Antibody variants against elongation factor Ts

The target is elongation factor Ts from Candidatus Giovannonibacteria, possibly a single domain of it. The antibody Fv meets a site that includes R55, D82, F83, K86, N87, K135 and F136. All structures here are computed, and every verdict on binding comes from a prediction, not a measurement.

Target: MADLSKELIQELRAKTGVSVMAIKKALDKTGGDTKKALEFLKDEASIVAAKKSDRETKAGIIQSYIHSGRIGVLVKLRCETDFVAKNEEFQTLAREIAMQIASSEAEDVRSLMNEQYIRNPSLSVSQYLKEAIGKFGENIEIAAFQKLEL

Starting Fv: VH: QVQLVQSGAEVKKPGSSVKVSCKASGGTFSDLIISWVRQAPGQGLEWMGGILPRLGITNYAQKFQGRVTITADESTSTAYMELSSLRSEDTAVYYCARLPDYDEGTSSSSLLALDIWGQGTTVTVSS VL: QSALTQPASVSASPGQSITISCTGTSSNIGAYDSVSWYQQHPGKAPKLLIFDVSRRLSGVSHRFSGSKSGNTASLTISGLQAEDEADYYCASDDEDEGGVFGTGTKVTVL

H: and L: mark the antibody's heavy and light chains, each numbered sequentially; unprefixed residues are the target's. Each variant is built on the incumbent, the best design so far, and compared with it. Its swaps carry forward only if it becomes the new incumbent.

1. Suppose H:Y102T/L:Y32L were present. Would the antibody be expected to bind more poorly? Result: Yes, far more poorly, by prediction. In the incumbent, H:Y102 in CDR-H3 rests against R55, while L:Y32 in CDR-L1 lies against D82 and hydrogen-bonds to K86. The variant cannot be placed reliably on the target. Either aromatic ring may matter, or both.

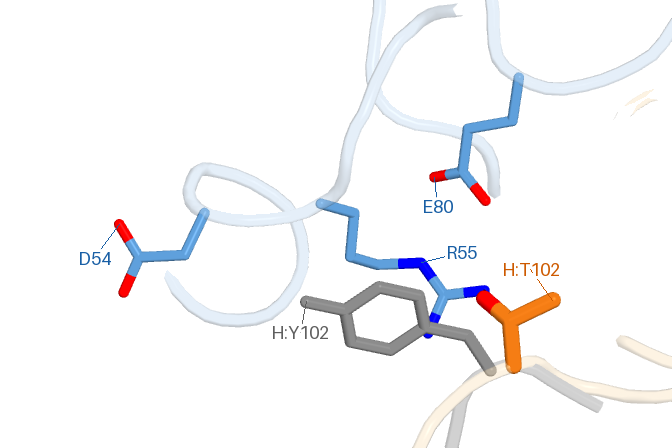
H:Y102T near D54, R55 and E80, with the old side chain gray, the new one orange and target residues blue. The close-ups each come from a single predicted structure, whose polar contacts are dashed; the description keeps to bonds found in a majority of the models.

2. Is H:T58K/H:L111I/L:E95D predicted to improve, impair or maintain binding? Result: Predicted binding improves, and this variant becomes the incumbent. H:K58 keeps the backbone hydrogen bond to N87. In CDR-H3, H:L111 lay against F83, whereas H:I111 also reaches D82 and K86. In CDR-L3, L:E95 only grazed K86, but L:D95 makes a backbone hydrogen bond to it. A closer fit around this helix may explain the gain, though no swap is isolated.

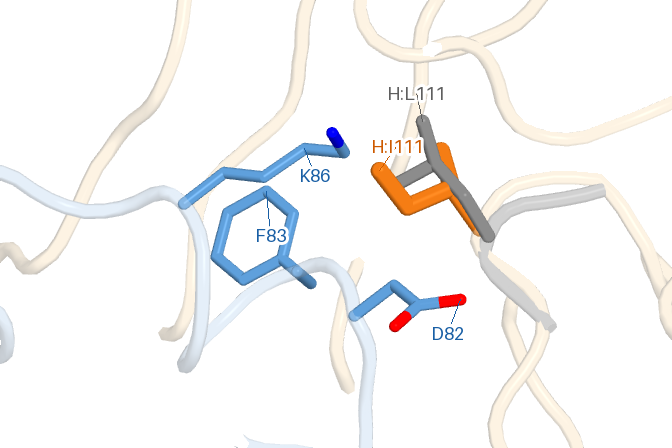
H:L111I with D82, F83 and K86.

3. Does H:I111T/L:G98S sacrifice predicted binding strength? Result: Yes, predicted strength falls. The smaller, polar H:T111 only brushes D82 and F83 and loses K86, while L:S98 stays as marginal to K86 as the glycine was. Lost hydrophobic packing at H:111 is the likelier cause.

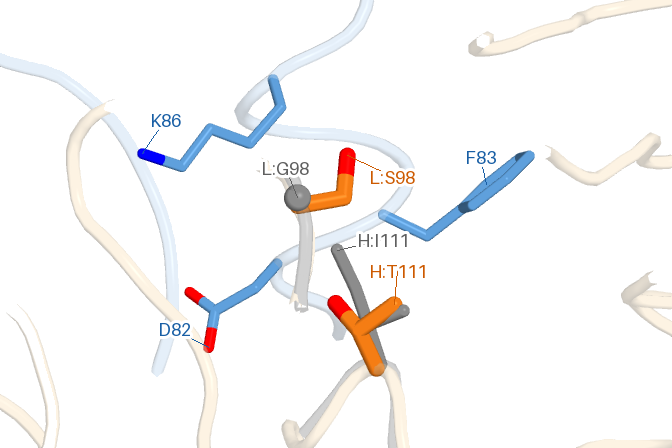
H:I111T/L:G98S with D82, F83 and K86.

4. Should H:Y102G/H:S109N be considered a downgrade? Result: Yes, a large predicted downgrade. H:N109 retains the serine's backbone-to-backbone hydrogen bond with D82, but H:G102 hardly reaches R55. That points toward the missing ring, although the bulkier asparagine may contribute.

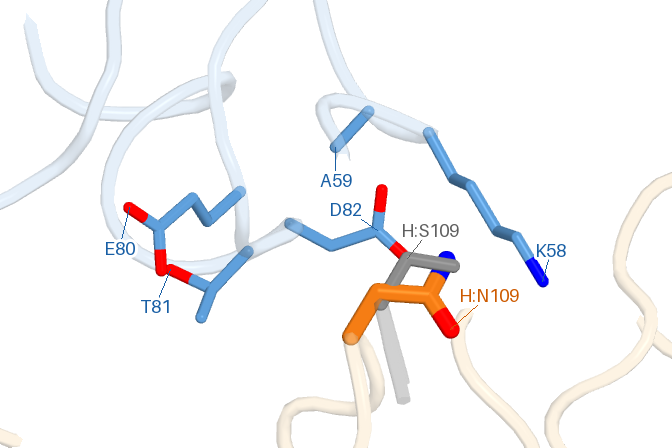
H:S109N among K58, A59, E80, T81 and D82.

5. With H:G50Y/H:N59D/L:G98R, would the modelled antibody be a poorer binder? Result: Yes, a much poorer one, as computed. No dependable complex emerges. Beforehand, H:N59 in CDR-H2 hydrogen-bonds to the F83 backbone and lies against F83 and N87; the glycines skim F83 and K86. Large replacements may crowd the helix, and aspartate lacks asparagine's side-chain hydrogen-bond donor.

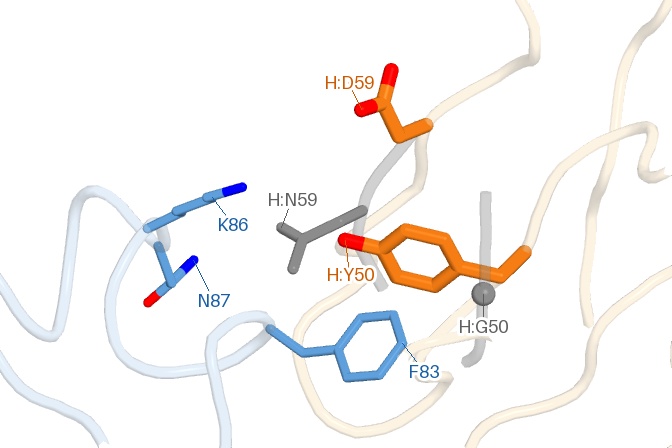
H:N59D and H:G50Y near F83, K86 and N87.

6. Estimate how H:Y102I/H:S109D/L:D94I affects predicted binding. Result: It is expected to impair binding severely. The binding arrangement becomes uncertain. The original residues supplied packing against R55 and backbone hydrogen bonds to D82 and K86, respectively. Besides the loss of the ring, an acid beside D82 could be repulsive, but these effects cannot be separated.

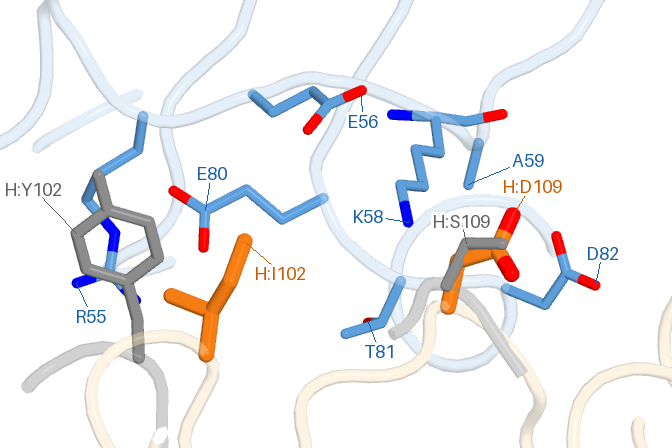
H:S109D and H:Y102I with R55, E56, K58, E80 and D82 among the surrounding residues.

7. Does H:L55G cost computed binding strength? Result: No, predicted strength improves, and this becomes the incumbent. The CDR-H2 leucine lay against S19 and K135; glycine has only glancing contact with R13, G17 and K135. The contacts do not explain the gain. Glycine may let the loop adopt a more comfortable shape.

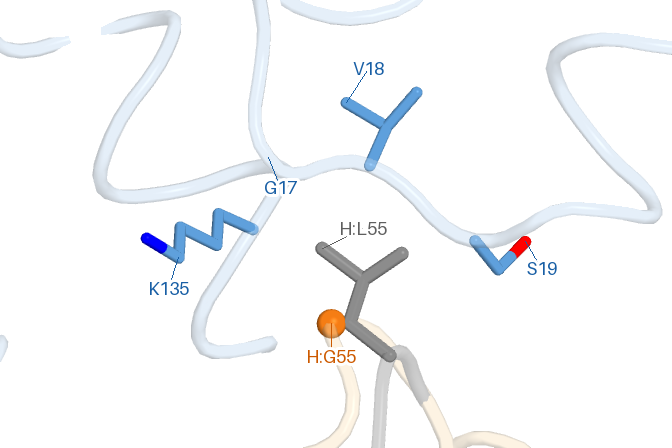
H:L55G near G17, V18, S19 and K135.

8. Is H:G56N a step down from the incumbent? Result: No, essentially a lateral move in the prediction. Glycine and asparagine both just brush R13, so this edge of CDR-H2 seems to have room to spare. The swap is not kept.

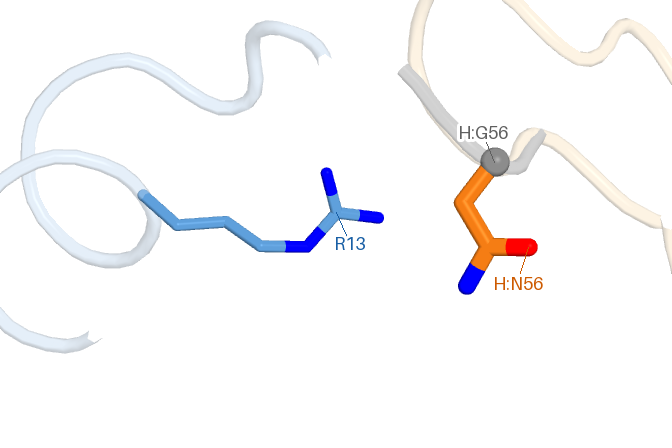
H:G56N beside R13.

9. Suppose H:I33P were present. Would predicted binding suffer? Result: No, it is expected to be about as good as before. Proline in CDR-H1 sits against F83 as isoleucine did, suggesting that a compact nonpolar side chain suffices. New contacts elsewhere, including an H:D31 salt bridge with K52, bring no clear benefit, and the incumbent stays.

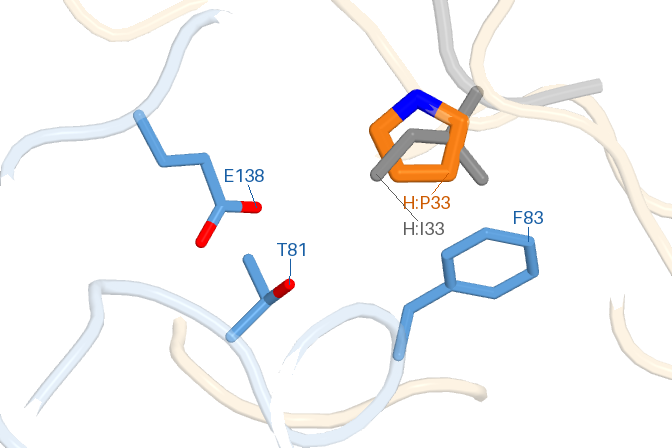
H:I33P with T81, F83 and E138.

10. Is H:N59E/L:D93T expected to improve, impair or maintain binding? Result: It is predicted to impair binding. L:T93 replaces an acid uncomfortably near D82 with a hydrogen bond to it. H:E59 gains hydrogen bonds to N87 but loses the one to the F83 backbone. The H:K58 bond to N87 also goes, as do the H:I111 and L:Y32 contacts with K86. These losses apparently outweigh the gains, which include an H:D31 salt bridge with K52.

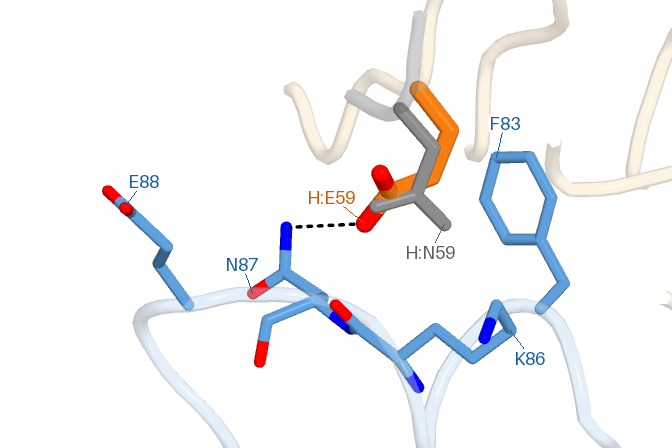
H:N59E with F83, K86, N87 and E88.

11. Does H:L52K/L:L57F/L:D93S sacrifice modelled binding strength? Result: No, predicted strength is preserved. In CDR-H2, H:L52 simply lay against F136; lysine keeps that contact, hydrogen-bonds to the F136 and G137 backbones, and forms a salt bridge with E138. L:S93 hydrogen-bonds to D82, and neither residue at L:57 steadily contacts the target. The contacts do not explain the lack of gain. None of these swaps is kept.

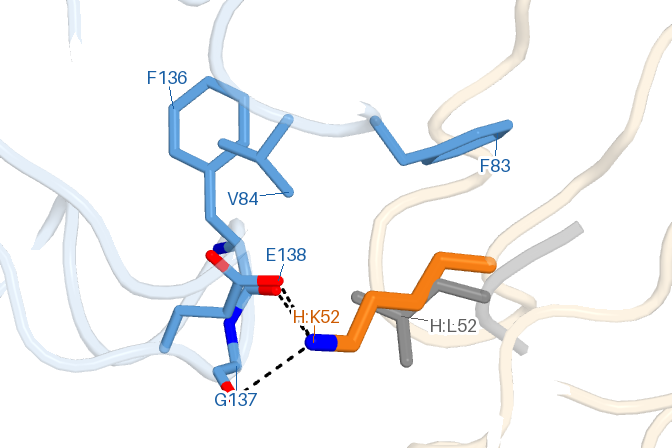
H:L52K with F83, V84, F136, G137 and E138.

12. Should H:I33W count as a downgrade? Result: Yes, a predicted downgrade. Tryptophan retains the F83 contact and extends to E138, while H:W47 gains contact with F83 and H:N59 a hydrogen bond to N87. Added contacts do not account for a decline. Since isoleucine and proline both serve, the large ring may strain the fit.

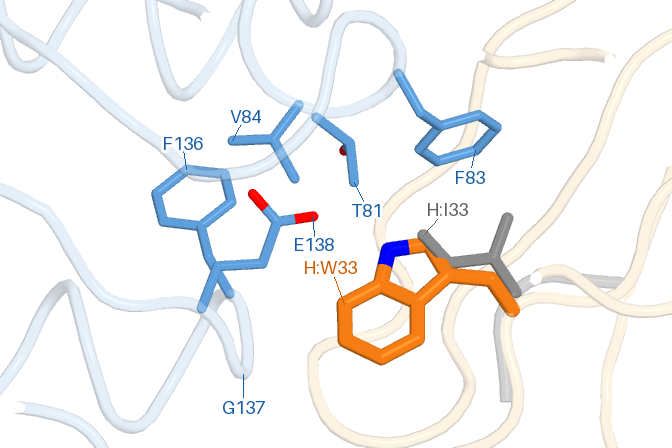
H:I33W with T81, F83, V84, F136, G137 and E138.

13. Would H:S30R/H:L52K be expected to make a poorer binder? Result: No, a better one by prediction, and the new incumbent. H:K52 again bonds to the F136 and G137 backbones and pairs with E138, and H:D101 again gains a salt bridge with R55, as it did in variant 11. H:R30 in CDR-H1 only grazes S19, where serine had no lasting contact. Lysine suits this loop's carbonyls and acid, but it brought no net gain in variant 11, so its companions appear to matter.

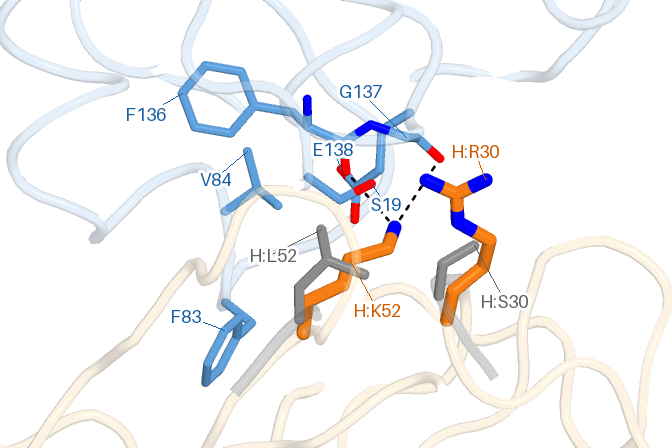
H:L52K and H:S30R with S19, F83, V84, F136, G137 and E138.

14. Estimate the effect of H:I51E/H:R54T/H:Y102W on computed binding. Result: Predicted binding is impaired. H:W102 still lies against R55 but loses the tyrosine's E56 contact, including a hydrogen bond to its backbone. H:T54 removes a positive charge near K52 but gives up firm packing against K135. H:E51, like isoleucine, scarcely meets F83, and its charge may unsettle the antibody itself. Any of these could contribute.

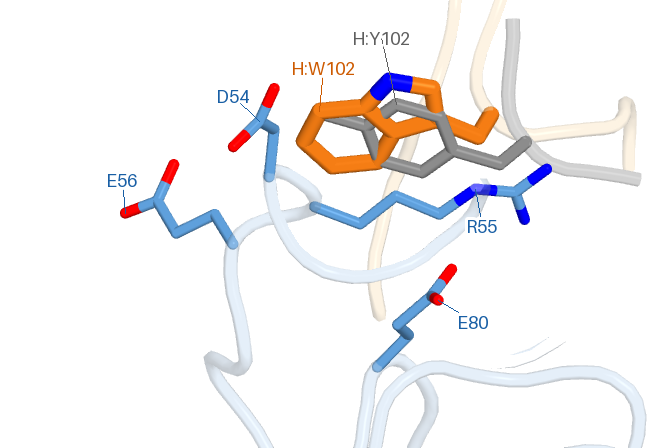
H:Y102W with D54, R55, E56 and E80.

15. Does L:D95N give up predicted binding strength? Result: No, computed strength holds. The backbone hydrogen bond to K86 survives, suggesting that the negative charge is dispensable. The incumbent stays.

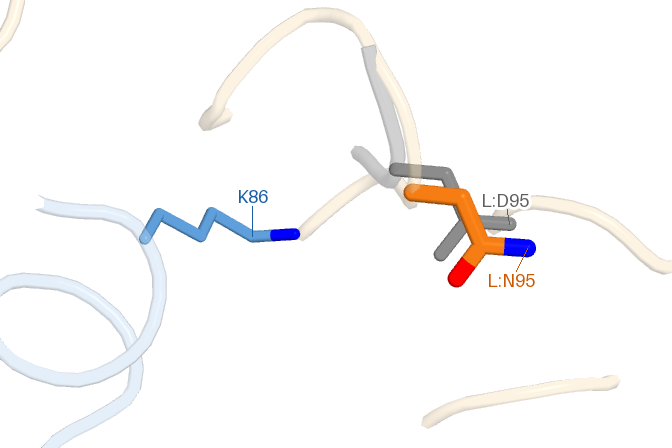
L:D95N beside K86.

16. Is H:R30G/H:G50L/H:Y102F a downgrade from the incumbent? Result: Yes, a steep one in the prediction. The model finds no trustworthy placement. Phenylalanine lacks the hydroxyl that may anchor H:Y102 to the E56 backbone, leucine adds bulk near F83, and glycine removes the side chain that grazed S19. Their separate effects are unknown.

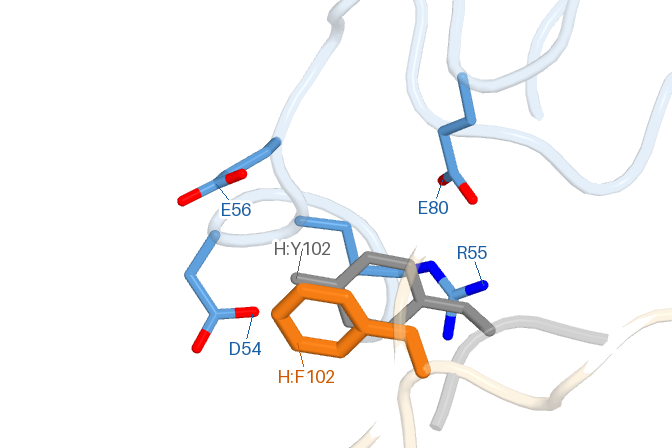
H:Y102F with D54, R55, E56 and E80.

The best design is variant 13, carrying H:S30R/H:L52K/H:L55G/H:T58K/H:L111I/L:E95D. Its interface is modelled with confidence, and its predicted binding is far better than the starting antibody's.

Final Fv: VH: QVQLVQSGAEVKKPGSSVKVSCKASGGTFRDLIISWVRQAPGQGLEWMGGIKPRGGIKNYAQKFQGRVTITADESTSTAYMELSSLRSEDTAVYYCARLPDYDEGTSSSSILALDIWGQGTTVTVSS VL: QSALTQPASVSASPGQSITISCTGTSSNIGAYDSVSWYQQHPGKAPKLLIFDVSRRLSGVSHRFSGSKSGNTASLTISGLQAEDEADYYCASDDDDEGGVFGTGTKVTVL

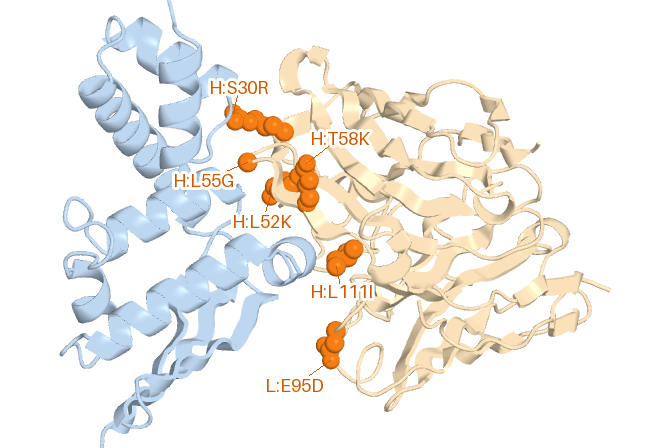
The final complex, with the target pale blue, the antibody pale orange and side chains that differ from the start shown as orange spheres.

The predictions favor a close, largely nonpolar fit around F83: a compact side chain at H:33, isoleucine at H:111, and H:W47 alongside. Around it, they favor keeping H:N59 bonded to the F83 backbone, L:Y32 bonded to K86, and the backbone bonds from H:S109 to D82, H:K58 to N87, and L:D94 and L:D95 to K86. On one flank, the best model has H:Y102 against R55 and E56, with H:D101 pairing with R55. On the other, it has H:K52 meeting F136, G137 and E138, and glycine is preferred to leucine at H:55.

The predictions argue against tryptophan at H:33. They also caution against replacing H:Y102, adding bulk at H:50, placing an acid at H:59 or using threonine at H:111, though each of these was tried only alongside other swaps. Extra contacts or the removal of a nearby like charge are not enough to ensure better predicted binding.